Engineer: The target is a HigA family addiction module antitoxin from unclassified Caballeronia.

Target sequence: MQTHPARTPGTALKDLLEKNQLKQSEAAKKLEISEALLSLMIKDKARITTDMAVKIERVIGGSADQLVYPQLVADLAKAREAA

Starting binder: SDADRKLKRDIEDLLEFAKFLKAEARIYLAAKEAGIPAYEGLEYTPDEIKDVVEDMEEYLEKFKKKADNEELISLIEELEKVVKEIKKLLKKLD

Analyst: Nothing here is measured; every structure and every effect on binding is a model's prediction.

Engineer: Would E43S/D55S in the binder help or hurt the interaction?

Analyst: Hurt, by prediction. In the binder's loop, Ser43 only grazes target Arg47, where Glu43 packs. On helix 2, Ser55 trades Asp55's salt bridges to target Lys43 and Lys45, and its packing on Leu40, for a hydrogen bond to Lys45. Binder Asp51 gains contact with that lysine, while binder Tyr59 loses its hydrogen bond to target Ser39. Neither change can be blamed separately.

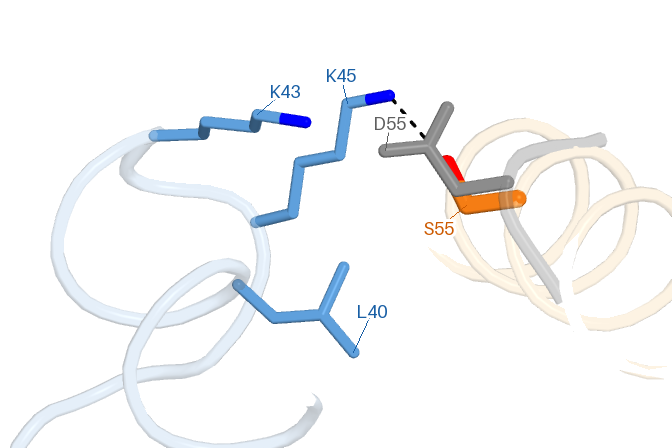
D55S beside target Leu40, Lys43 and Lys45, with the old side chain gray, the new one orange and target residues blue. Dashes in these pictures mark polar contacts in a single prediction; the text goes by what most predictions agree on, which may be fewer bonds.

Engineer: If the binder carried R9N/D13N, would binding get stronger?

Analyst: No, it is predicted to weaken sharply, with no reliable pose. On the starting binder's helix 1, Arg9 lies against target Glu32, Ile33 and Ser34, while Asp13 hydrogen-bonds to Ser34's backbone and touches Leu37. Asparagine lacks arginine's reach and aspartate's charge, and either could matter.

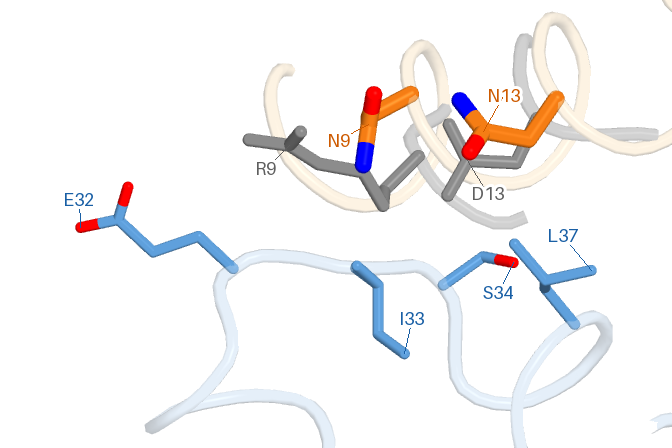
R9N and D13N near target Glu32, Ile33, Ser34 and Leu37.

Engineer: Might P37R/E43S be expected to bind more poorly?

Analyst: No, it should bind better, and it becomes the baseline. The contacts don't explain why: binder loop position 37 has no stable target contact with either residue here, and Ser43 loosens the contact with target Arg47.

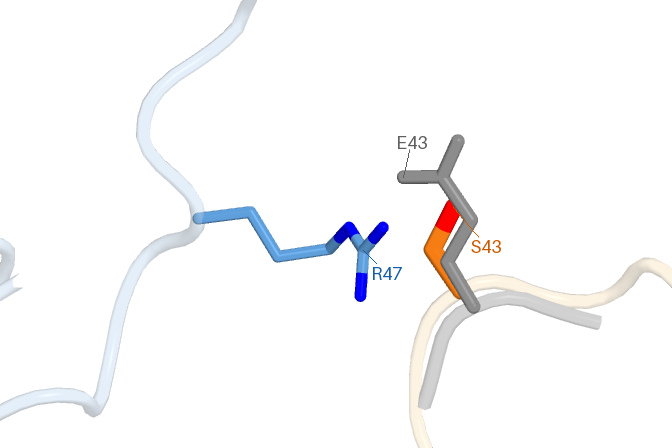
E43S beside target Arg47.

Engineer: Is K65R/E78Q expected to enhance or reduce affinity?

Analyst: Neither is expected, so the baseline stays. These binder positions, on helices 2 and 3, make no lasting target contact. A salt bridge appears between binder Lys6 and target Glu35, without evident benefit.

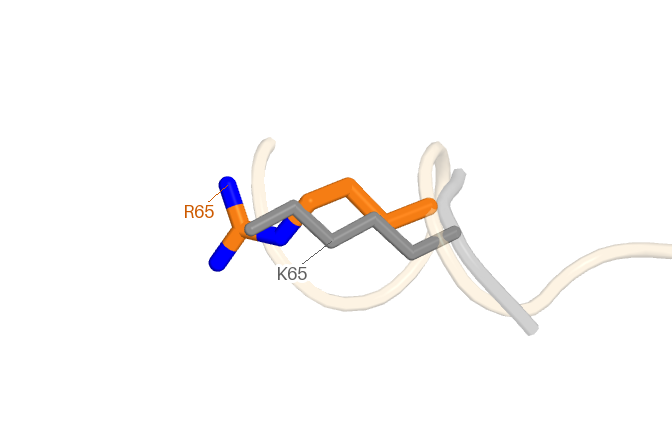
K65R, with no target residue close enough to draw.

Engineer: Would R9H/F17L/E48D/Y59N help or hurt?

Analyst: Hurt badly, the model says, leaving no trustworthy pose. All four shorten contacting side chains. In the baseline, Arg9 covers target Glu32 through Ser34, Phe17 packs on target Leu40 and Ala46, and Glu48 pairs with target Lys78. Binder Tyr59 rests on target Ala36 and Leu40 and hydrogen-bonds to Ser39. The damage can't be apportioned.

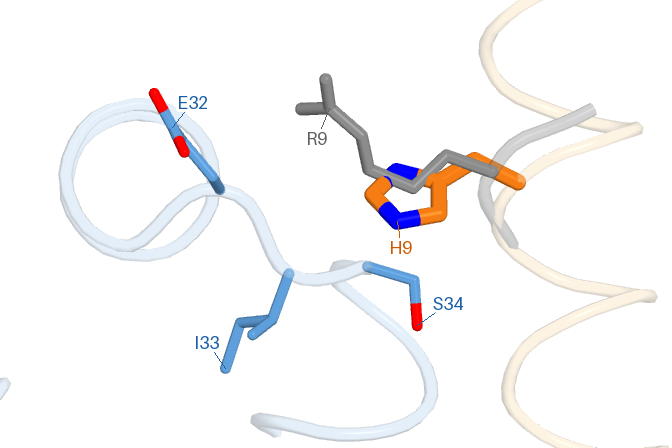
R9H near target Glu32, Ile33 and Ser34.

Engineer: Would R9K/F17N make binding stronger?

Analyst: No, predicted binding is much weaker, and the pose is uncertain. Lysine keeps binder Arg9's charge but lacks its flat guanidinium group, which may suit the target's loop around Ser34. Binder Asn17 also puts a polar group where phenylalanine meets the target's nonpolar Leu40 and Ala46.

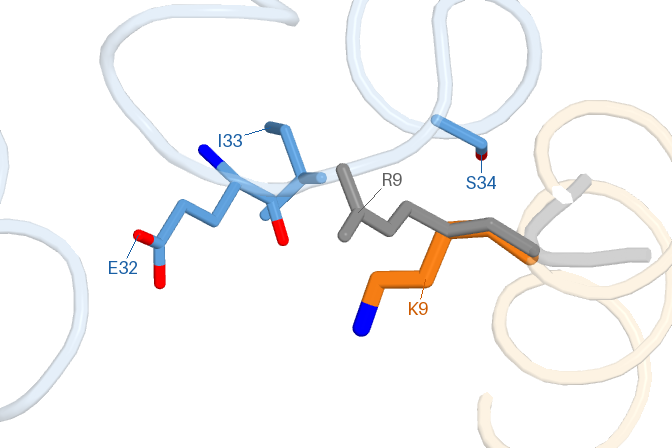
R9K near target Glu32, Ile33 and Ser34.

Engineer: Might D13P/L14E/F17L/S43E bind more poorly?

Analyst: Yes, far poorer binding is expected, with no dependable pose. Proline removes binder Asp13's bonding group for target Ser34 and could distort helix 1. Glu14 brings charge where binder Leu14 touches target Ala36. Those are plausible causes, though the binder also has a smaller residue 17 and its original Glu43.

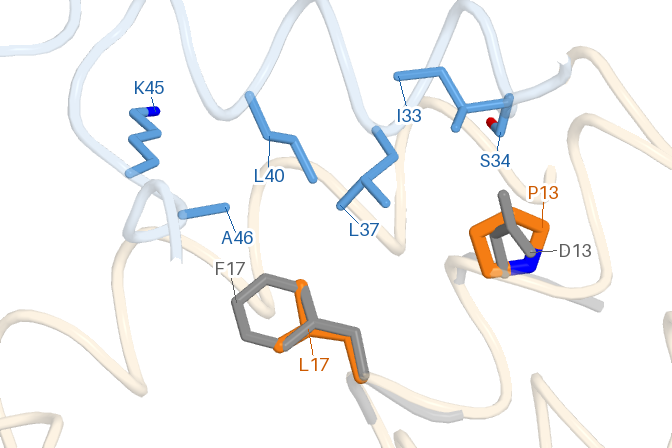
D13P and F17L laid onto the baseline's pose, near target Ser34, Leu37, Leu40 and Ala46.

Engineer: Is D10A/Y39T expected to be enhancing or reducing?

Analyst: Expected to be enhancing, and both changes join the baseline. Binder Asp10 hydrogen-bonds to the backbone of target Glu35 and Ala36, whereas Ala10 just brushes Ser34 and Ala36. Binder Asp13 gains another hydrogen bond to target Ser34, and binder Tyr59 loses its bond to target Ser39. Alanine may steady helix 1 or relieve repulsion near the target's Glu35, but the binder's loop change at 39, though without stable contact, could contribute.

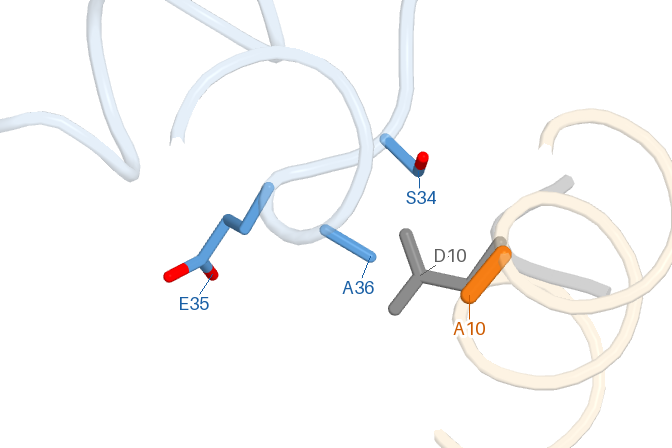
D10A beside target Ser34, Glu35 and Ala36.

Engineer: Would A38V/I73R help or hurt?

Analyst: Neither, really, in the prediction, so the baseline holds. Binder position 38 in the loop and 73 on helix 3 don't engage the target before or after.

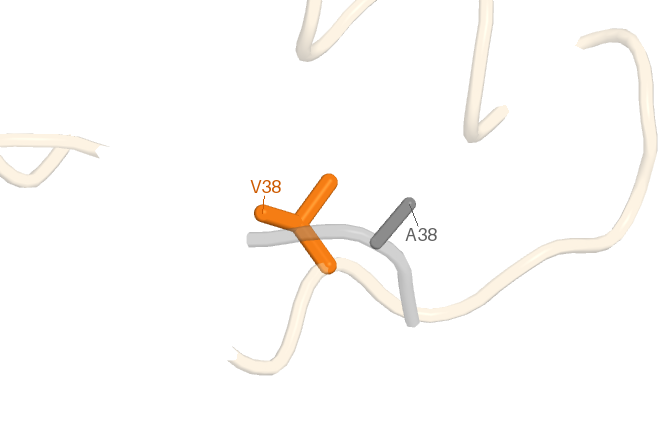
A38V, with no target residue near enough to show.

Engineer: With R9I/A10M/D13S/E48Q, would binding get stronger?

Analyst: No, it is modelled as far weaker, with no settled pose. Isoleucine's side chain can't make binder Arg9's hydrogen bond, now to target Glu32's backbone, and serine may be too short to reproduce Asp13's bonds to target Ser34. Binder Met10 adds bulk beside them, and Gln48 lacks the charge for pairing with target Lys78. Any of these could contribute.

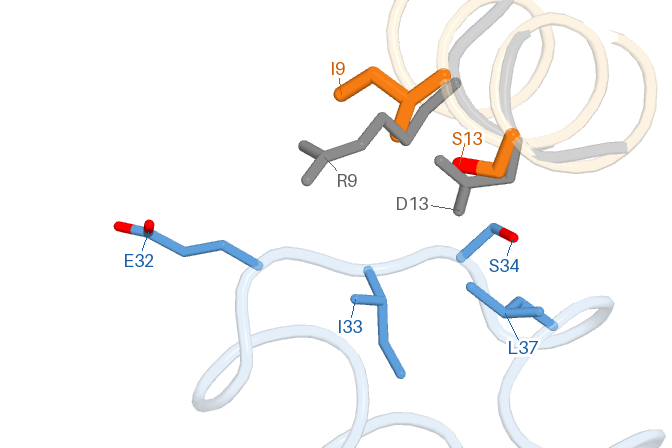
R9I and D13S laid onto the baseline's pose, near target Glu32, Ile33, Ser34 and Leu37.

Engineer: Might D13G/D55H bind more poorly?

Analyst: Yes, much poorer binding is expected, without a credible pose. Glycine deletes the binder side chain that holds target Ser34, and it tends to loosen helices. Binder His55 is bulkier than aspartate and lacks the negative charge that pairs with target Lys43 and Lys45.

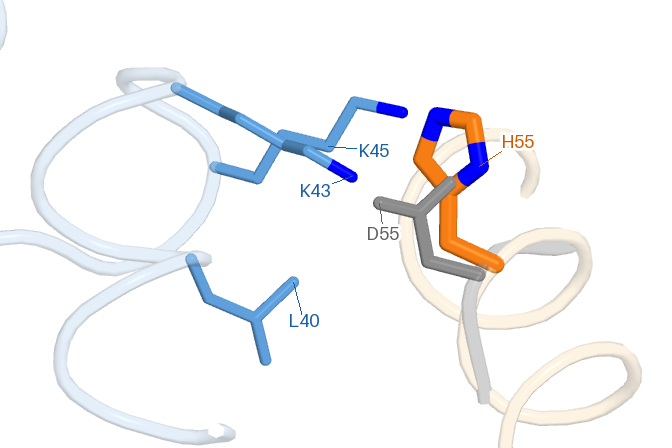
D55H laid onto the baseline's pose, near target Leu40, Lys43 and Lys45.

Engineer: Is F17L/E33R/D55S/I76T expected to enhance or reduce affinity?

Analyst: Enhance it, by prediction, making this mutant the baseline. Binder Leu17 only skims target Leu40 and Ala46. Ser55 again exchanges salt bridges for a hydrogen bond to target Lys45, which binder Asp51 now packs against. Binder positions 33 and 76 have no regular target contact. These contacts don't account for the gain, but they suggest that Phe17's ring and Asp55's charge are dispensable here.

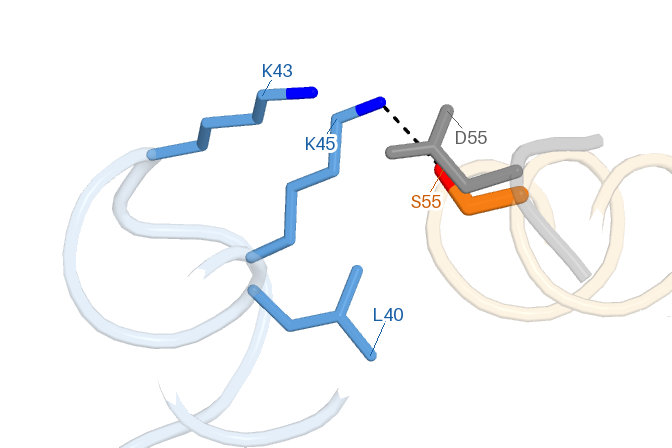
D55S beside target Leu40, Lys43 and Lys45.

Engineer: Would I73R/K88A help or hurt?

Analyst: Neither, as computed, and the baseline is unchanged. Both sit on binder helix 3 without persistent target contacts. Binder Tyr44 picks up packing on target Ala46, to no apparent advantage.

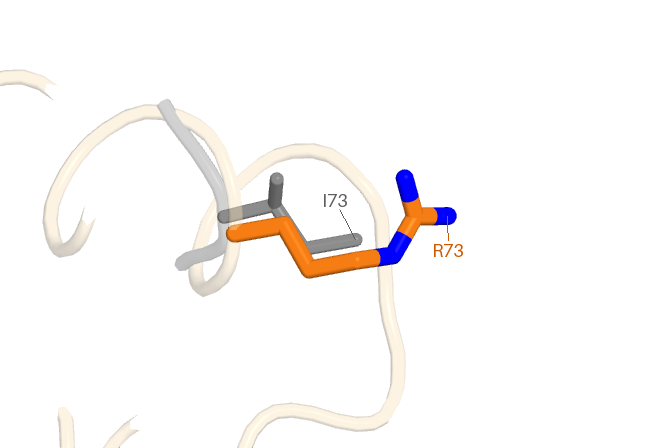
I73R, with no target residue close enough to draw.

Engineer: If the binder carried D4N/E70P, would binding strengthen?

Analyst: No, it should stay about the same, so neither change is kept. Neither position holds the target. Proline may be tolerated at binder position 70 because it lies near the start of helix 3, where it disturbs little backbone hydrogen bonding.

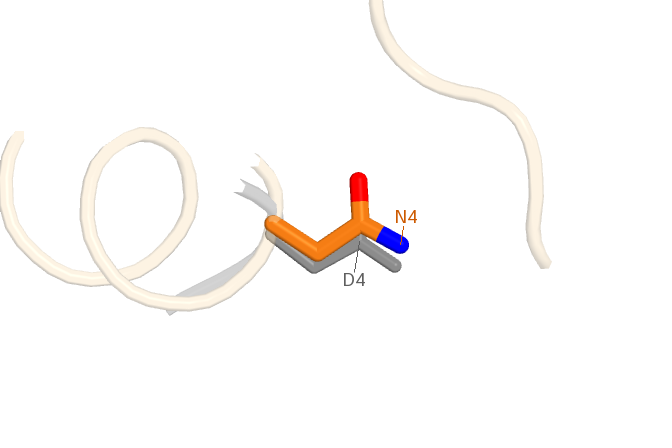
D4N, with no target residue in drawing range.

Engineer: Might I36V/K88A bind more poorly?

Analyst: No, predicted binding is similar, and the baseline stands. Both changes trim binder side chains, in the loop and on helix 3, that make no consistent target contact.

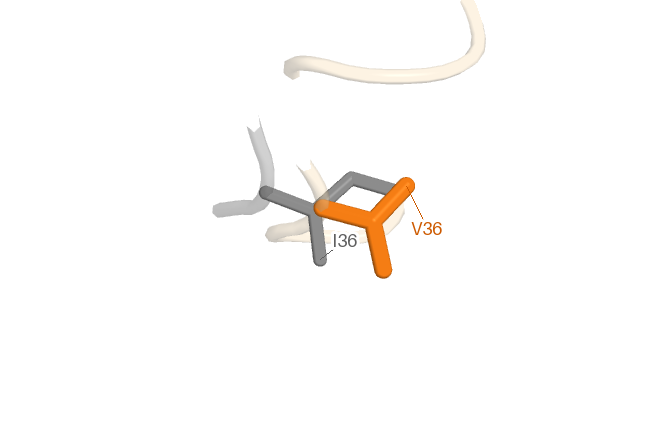
I36V, with no target residue near enough to show.

Engineer: Is L14M/R37K expected to be enhancing or reducing?

Analyst: Expected to be reducing, so it is dropped. Binder Met14 keeps leucine's contact with target Ala36 and reaches Leu40 too. In this baseline, though, binder Arg37 packs on target Ala82 and hydrogen-bonds to its backbone, while Lys37 scarcely reaches it. Losing that hold may outweigh the added packing, or the flexible methionine may carry its own cost.

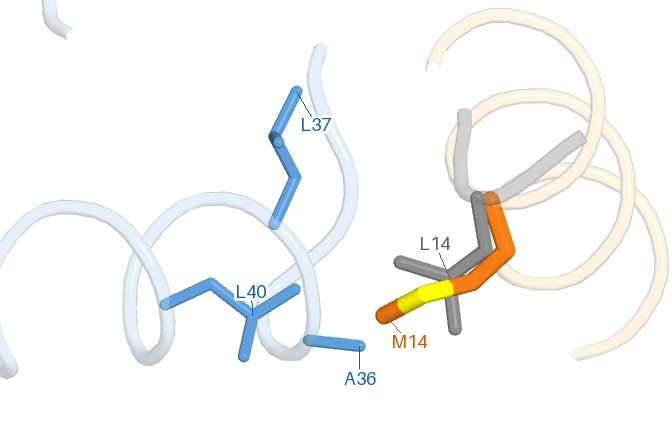
L14M near target Ala36, Leu37 and Leu40.

Engineer: Would R9K/Y44F/S55D/Y59F help or hurt?

Analyst: Hurt greatly, by prediction. Binder Lys9 touches only target Ser34, losing arginine's bond to Glu32's backbone and its packing on Ile33. Binder Phe44 packs on target Lys45, giving up tyrosine's packing and backbone hydrogen bond at Arg47. Binder Asp55 regains its salt bridges as Asp51 loses target Lys45, and Phe59 still rests on target Ala36 and Leu40. The lost backbone bonds seem the likeliest cause, and the restored charge pairs don't rescue the mutant.

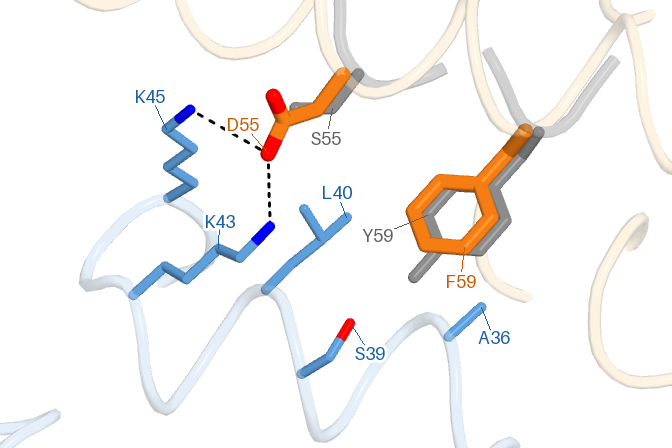
S55D and Y59F near target Ala36, Ser39, Leu40, Lys43 and Lys45.

Engineer: Which design is best overall?

Analyst: The one carrying D10A/F17L/E33R/P37R/Y39T/E43S/D55S/I76T. It is predicted to bind far better than the start, with a confidently modelled interface.

Final binder: SDADRKLKRAIEDLLELAKFLKAEARIYLAAKRAGIRATEGLSYTPDEIKDVVESMEEYLEKFKKKADNEELISLTEELEKVVKEIKKLLKKLD

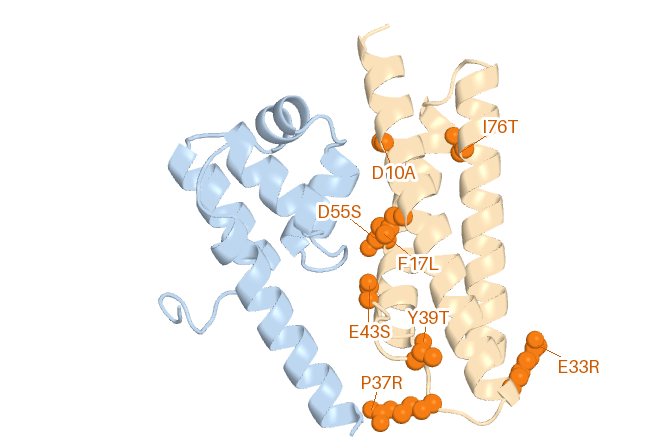
The final complex, with the target pale blue, the binder pale orange and side chains that differ from the start as orange spheres.

Engineer: What does this target want from a binder?

Analyst: The predictions favor polar side chains that reach its exposed backbone, chiefly binder Arg9 at target Glu32 and binder Asp13 at target Ser34. Every mutant replacing either fares far worse, though always with other changes alongside. They also favor binder Tyr44 at target Arg47 and binder Arg37 at target Ala82, on thinner evidence.

Around those anchors, binder Leu14 and Tyr59 give nonpolar cover to target Ala36, with Tyr59 extending to Leu40, and binder Glu48 supplies an acid for target Lys78. Binder Asp51, Val52 and Ser55 surround target Lys45. Small residues work at binder positions 10, 43 and 55, and leucine suffices at 17.

The predictions argue against swapping the contacting arginines for lysine, putting proline or glycine at binder position 13, or assuming that extra salt bridges mean tighter binding. Mutants changed only at positions with no target contact mostly leave predicted binding where it is.